Scientist: What surface of the target does this nanobody cover? The target is an MBL fold metallo-hydrolase from Streptomyces, possibly just one domain of it.

Target sequence: MPPLSLTVLGTASPHPAPGRPCSGYLLRGGGAEVWVDAGPGTFAELQRHTDPSRLTAIWISHLHADHSADLLAAVYAFAYGGH

Starting nanobody: EVQLVESGGGVVQPGGSLRLSCAASGSITDRSVVAWYRQAPGKQRELVALIFGDDFRDSADSVKGRFTISRVNAKDTVYLQMNSLRPEDTALYYCYMLDLRSQYGPKYWGQGTLVTVSS

Colleague: It covers a largely hydrophobic patch of strands bearing target L6, Y25, L27, V36 and W59, along with loops around L4, G30 and S61 to H67. Numbering runs sequentially along each chain, with no antibody scheme. Every structure and every effect on binding here is a computed prediction, not a measurement.

Scientist: The first trial is R101→M, in the binder's CDR3. What happens?

Colleague: The arginine's backbone hydrogen-bonds to target H62. With methionine, predicted binding is far weaker, and no reliable pose emerges. Methionine has the same backbone, so that bond alone doesn't explain the result.

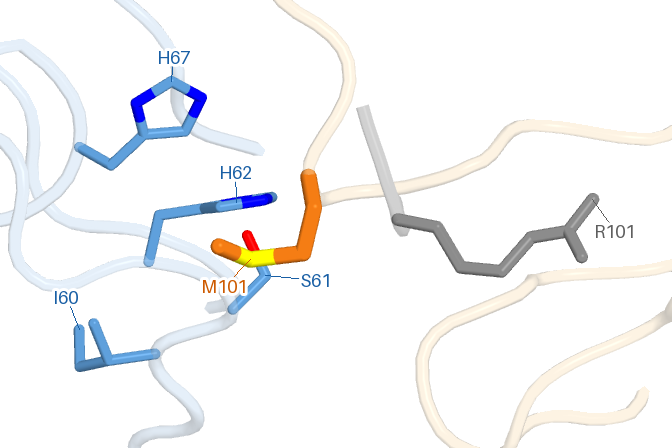
R101→M overlaid on the earlier pose near target S61, H62 and H67, with the old side chain gray, the new one orange and target residues blue. Throughout, dashed lines are the polar contacts of just the one model drawn; the text follows the consensus of the predictions, so the two can differ.

Scientist: What about L100→I/Q103→G?

Colleague: Binder L100 rests on target Y25 and bonds through its backbone to H62, while binder Q103 hydrogen-bonds to target H64 and H67. The pair ranks far worse than the start and cannot be placed confidently. Branching near the backbone or glycine's flexibility might unsettle the loop.

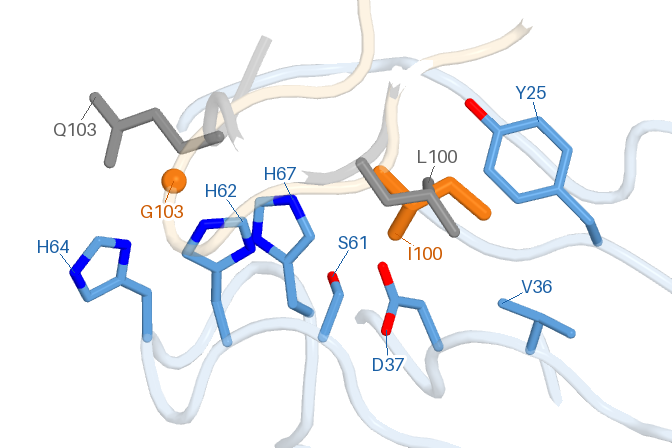
L100→I/Q103→G overlaid on the earlier pose near target Y25, H62, H64 and H67.

Scientist: And D55→I/L100→P/K107→M?

Colleague: Besides replacing that leucine, this changes D55 in CDR2, which grazes target W59, and K107 in CDR3, which grazes target T11 and Y25. It underperforms the start badly in silico. With no dependable pose, the loss can't be assigned to any one mutation.

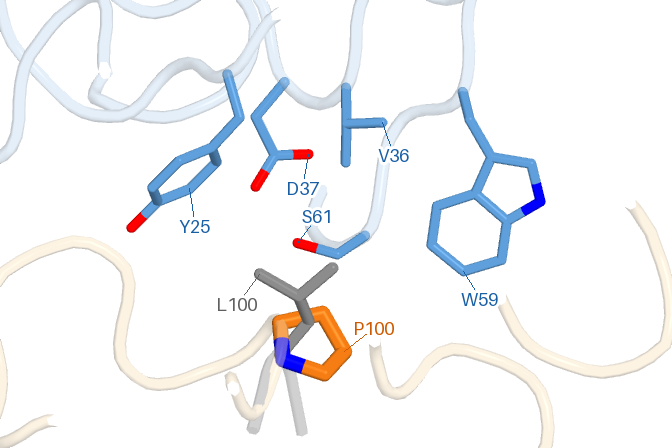
L100→P overlaid on the earlier pose near target Y25, V36 and W59.

Scientist: How does S59→F fare in CDR2?

Colleague: The serine only brushes target L4. The variant is expected to be a much weaker binder than the start, and its placement is uncertain. Perhaps there is no room for a ring.

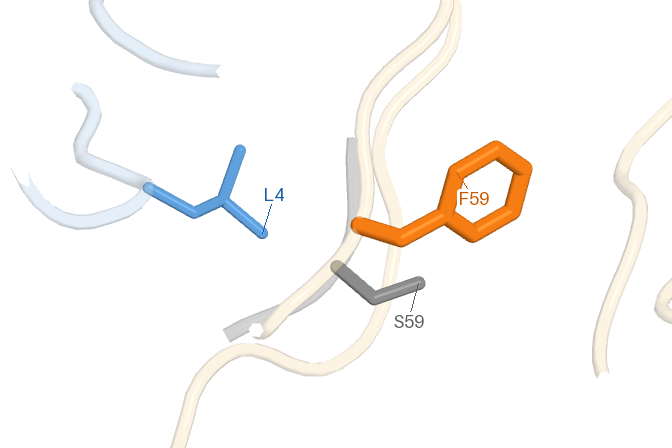
S59→F beside target L4.

Scientist: What does F56→Y/L98→F do?

Colleague: Binder F56 nestles among target L4, L27, R28, G29 and A32, and binder L98 meets target Y25. This ranks far below the start, without a trustworthy pose. A buried hydroxyl or the extra bulk at 98 could be responsible.

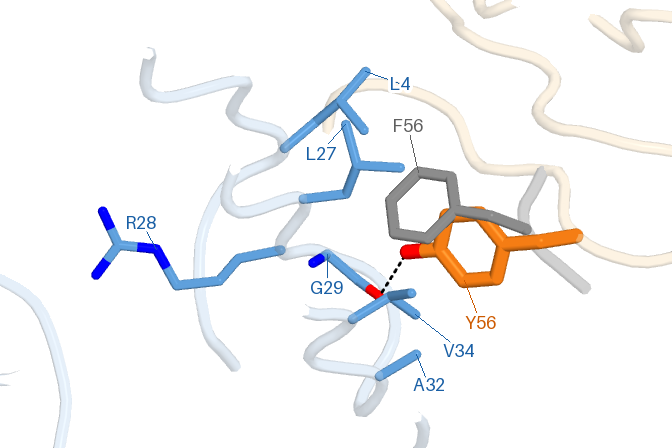
F56→Y among target L4, L27, R28, G29 and A32.

Scientist: And S102→D?

Colleague: This CDR3 serine lightly touches target H62. The mutation is predicted to be harmless but no help, so the start remains the best design so far. Aspartate keeps the same glancing contact, suggesting a peripheral position.

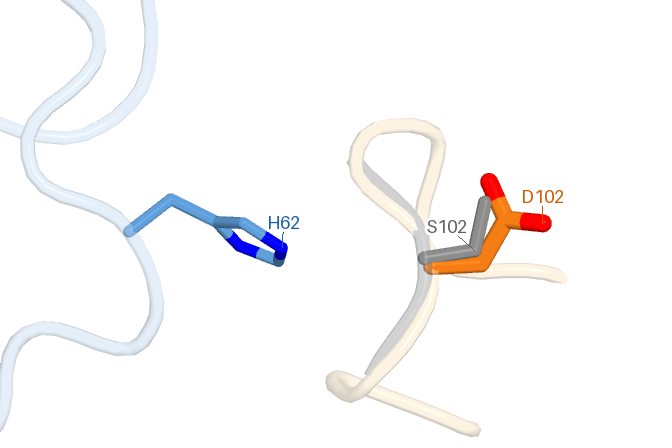
S102→D beside target H62.

Scientist: What comes of S32→D/L100→P/Q103→S?

Colleague: S32, in CDR1, has no steady target contact. Binder L100 engages target Y25 and H62, and binder Q103 target H64 and H67. Predicted binding is far stronger, making this the best design so far.

P100 lies against target Y25 and V36, with a backbone hydrogen bond to H67. S103 bonds to target S13, and D32 has no steady partner. Binder R101 trades its bond to target H62 for packing against S61, and binder Y104 gains a backbone-to-backbone bond with target T11. CDR3 seems to settle differently, perhaps stiffened by proline. Yet proline also appeared in a losing combination, so the credit belongs to the set.

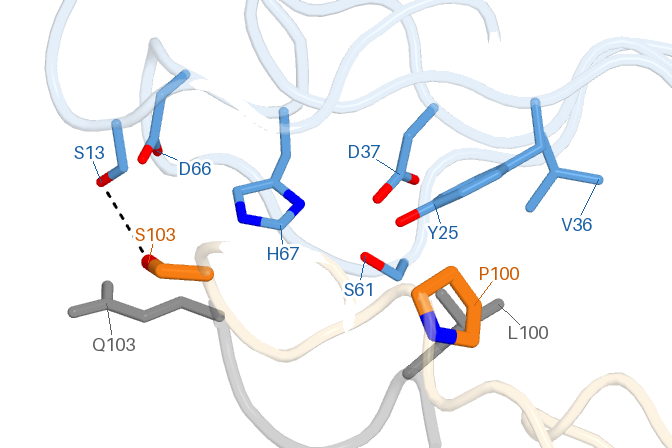
L100→P/Q103→S near target S13, Y25, V36 and H67.

Scientist: On that background, what about K107→M?

Colleague: The lysine now skims target V8. Methionine ranks better and is carried forward. It too only skims V8, while binder P100 gains target W59 and binder S103 loses its bond to target S13. An uncharged chain may suit the nonpolar neighbor better.

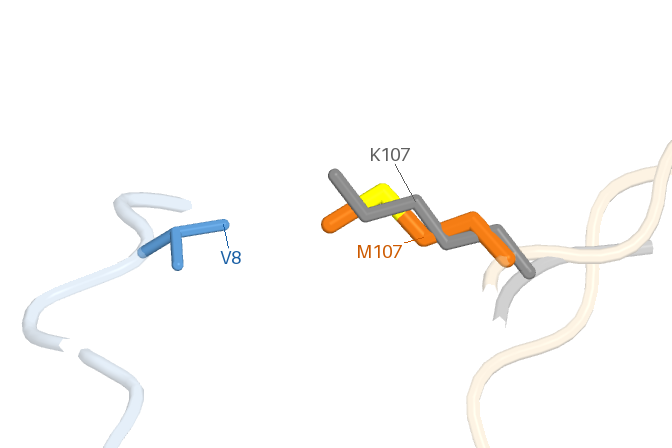
K107→M beside target V8.

Scientist: How about F52→W/D58→V/S103→H?

Colleague: Binder F52 sits on target L27, V36 and W59. D58 lies along target G29 and G30, hydrogen-bonding to the G30 backbone, and S103 grazes target S13. The set is predicted to be very harmful, leaving no credible pose. Crowding at 52 or loss of the aspartate's bond is plausible, but neither is isolated.

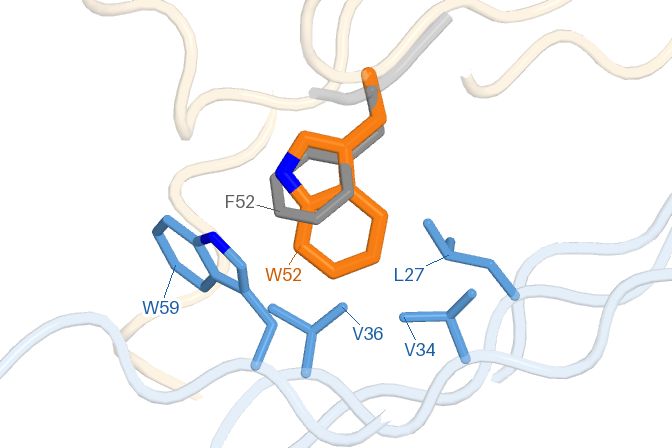
F52→W overlaid on the earlier pose near target L27, V36 and W59.

Scientist: And D55→I/G105→R?

Colleague: Binder D55 has no steady contact at this point, and G105 just reaches target T11 and Y25. The pair outperforms the best design so far in silico, and both are kept. I55 packs against target W59, R105 has no lasting partner, and binder Y104 loses its packing with target S13. Covering the tryptophan with a hydrophobic group may help on this background, though I55 was also in an earlier losing set and the arginine may contribute.

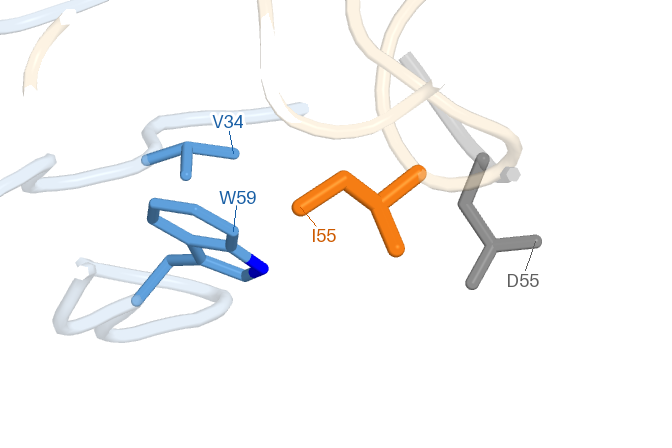
D55→I near target V34 and W59.

Scientist: What does R57→I change?

Colleague: This CDR2 arginine makes no consistent contact with the target. The ranking is essentially unchanged, and the mutation is left out. Isoleucine finds no partner either, which probably explains it.

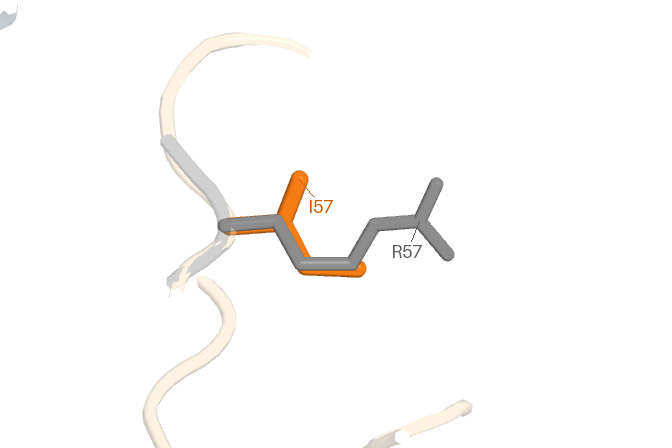
R57→I, with no target residue close enough to draw.

Scientist: What about Y96→P/R101→K?

Colleague: Binder Y96 leans on target L6, and R101 on target S61. Predicted binding is much weaker, with no reliable pose. Proline could disrupt the strand entering CDR3, or lysine could be a poor stand-in for arginine despite sharing its charge.

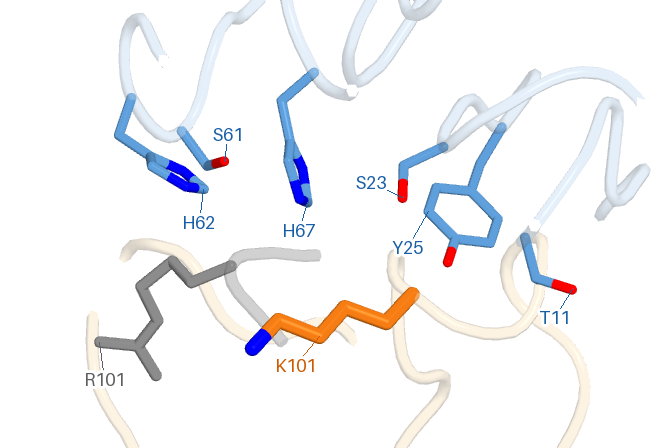
R101→K overlaid on the earlier pose near target Y25, S61, H62 and H67.

Scientist: And I55→V/L98→F?

Colleague: I55 covers target W59, and L98 now contacts target L6 and Y25. This ranks far worse. V55 only brushes target V34 and W59. F98 keeps both partners, but binder Y96, P100 and M107 lose their packing with target L6, Y25 and V8 respectively, although binder R105 gains a bond to target Y25. Valine may be too short, and the ring may displace its neighbors.

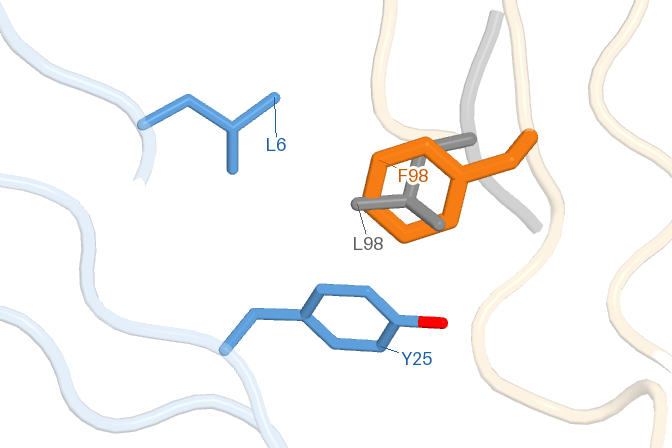
L98→F beside target L6 and Y25.

Scientist: How does D58→Y/S103→G do?

Colleague: D58 holds the target's G29 and G30 turn, and S103 now hydrogen-bonds to target D66 and H67. The result is expected to be a far weaker binder, and its pose is unresolved. Losing either small polar side chain might cost important hydrogen bonds.

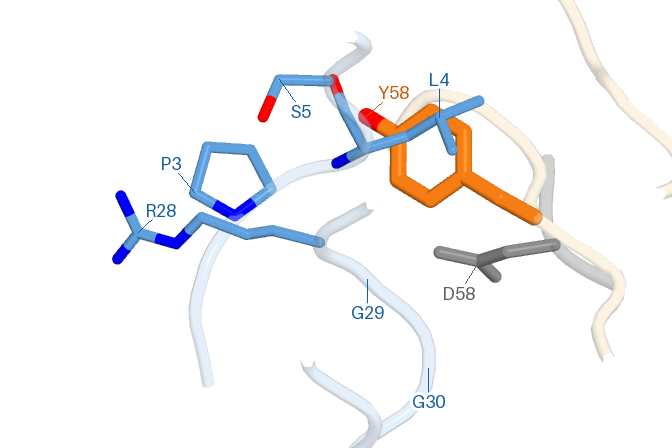
D58→Y overlaid on the earlier pose near target L4, G29 and G30.

Scientist: What about F52→L alone?

Colleague: The ring spans target L27, V36 and W59. Leucine underperforms it in silico. It retains L27 and W59 but misses V36. Binder P100 also loses target W59, while binder R101 picks up target H62. Leucine apparently fills this hydrophobic space less completely.

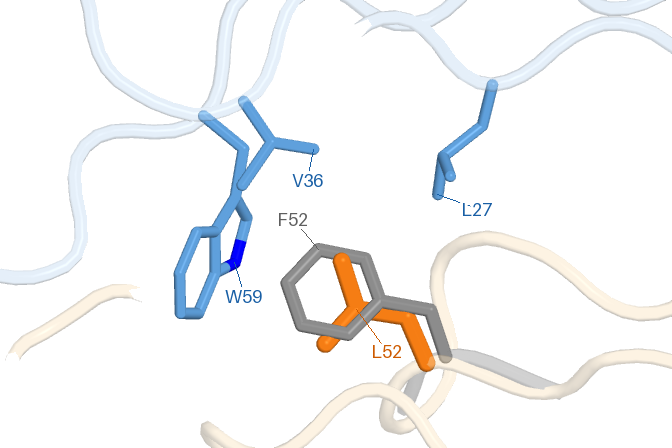
F52→L against target L27, V36 and W59.

Scientist: And D58→N/S59→R/Y96→W?

Colleague: Binder D58 bonds to target G30, S59 grazes target L4, and Y96 rests on target L6. Together the mutations are predicted to be harmful. N58 bonds to the target's G29 backbone instead and loses its packing on the turn, while the other two keep their contacts. Binder F56, L98 and M107 lose packing with target G29, L6 and V8 respectively. The interface seems to loosen, with no single cause identifiable.

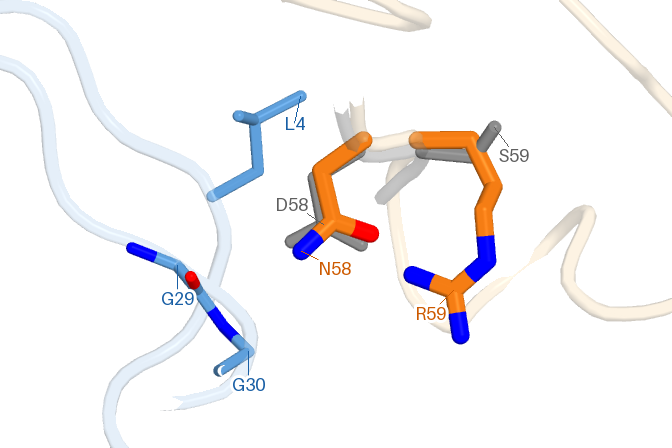
D58→N/S59→R near target L4, G29 and G30.

Scientist: What happens with F52→Y/S103→N?

Colleague: F52 contacts target L27, V36 and W59, and S103 bonds to target D66 and H67. The variant ranks far worse. Y52 keeps all three partners, while N103 touches target S13 and bonds to H67 but not D66. Binder R31 and P100 both lose target W59, and binder D58 loses packing with target G30, though binder R101 gains target H62. The hydroxyl may disturb the cluster around the tryptophan, or asparagine may shift CDR3.

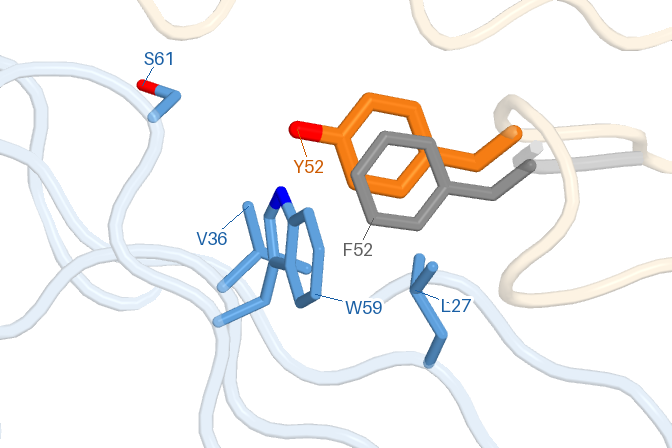
F52→Y near target L27, V36, W59 and S61.

Scientist: How does P100→V fare?

Colleague: This CDR3 proline lies among target Y25, V36, W59 and S61, and its backbone bonds to target H67. With valine, predicted binding is far weaker than for the best design so far, and the nanobody cannot be placed reliably. Valine is also small and nonpolar, so the proline ring's restraint on the backbone may be what matters here.

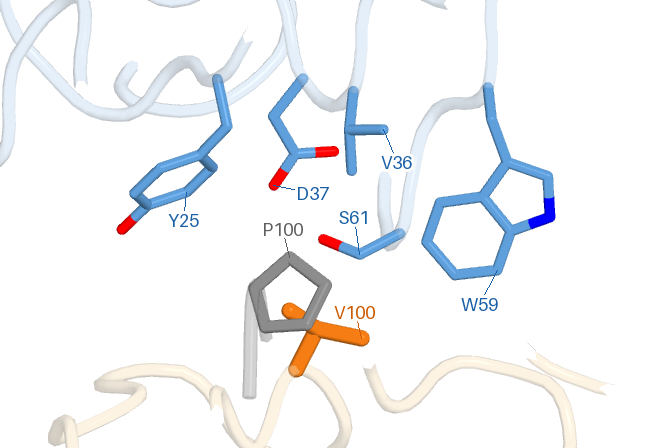
P100→V overlaid on the earlier pose near target Y25, V36, W59 and S61.

Scientist: And R31→K/L50→V?

Colleague: R31, in CDR1, lies against target W59, and L50, in CDR2, against target L6 and L27. Predicted binding is about the same, so neither is adopted. K31 keeps the tryptophan contact, V50 switches to target L4, and binder D58 also reaches target L4, while binder L98 loses target L6. These gains and losses may cancel.

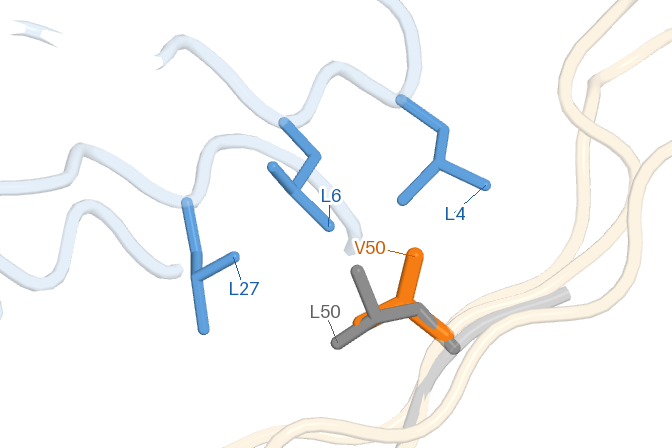
L50→V near target L4, L6 and L27.

Scientist: Which design comes out best overall?

Colleague: The one carrying S32→D/D55→I/L100→P/Q103→S/G105→R/K107→M. It ranks far better than the start, and its interface is predicted with confidence.

Final nanobody: EVQLVESGGGVVQPGGSLRLSCAASGSITDRDVVAWYRQAPGKQRELVALIFGDIFRDSADSVKGRFTISRVNAKDTVYLQMNSLRPEDTALYYCYMLDPRSSYRPMYWGQGTLVTVSS

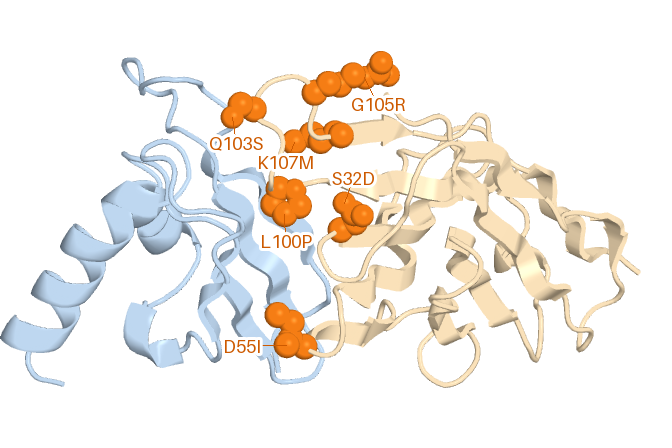
The whole final complex, with the target pale blue, the binder pale orange and the side chains that differ from the start as orange spheres.

Scientist: So what does this target want from a binder?

Colleague: The predictions favor closely fitted hydrophobic side chains over the strands. In CDR2, that means phenylalanine at 52 across target L27, V36 and W59, isoleucine at 55 on that tryptophan, and phenylalanine at 56 by target L4 and L27. In CDR3, Y96, L98 and M107 cover target L6, Y25 and V8, while proline at 100, which arrived with D32 and S103, sits among target Y25, V36 and W59.

Toward the target's loops they favor polar residues: aspartate at 58 for the target's G30 backbone, arginine at 101 against target S61, and serine at 103 for target D66 and H67. Binder positions 31, 50, 57 and 102 tolerate the substitutions tried.

They disfavor methionine at 101, valine at 100, leucine at 52 and phenylalanine at binder position 59, each tested alone. Larger rings at 52, 56 or 96, a ring at 98, and replacements for D58 or S103 also look best avoided, though that evidence comes only from combined mutations.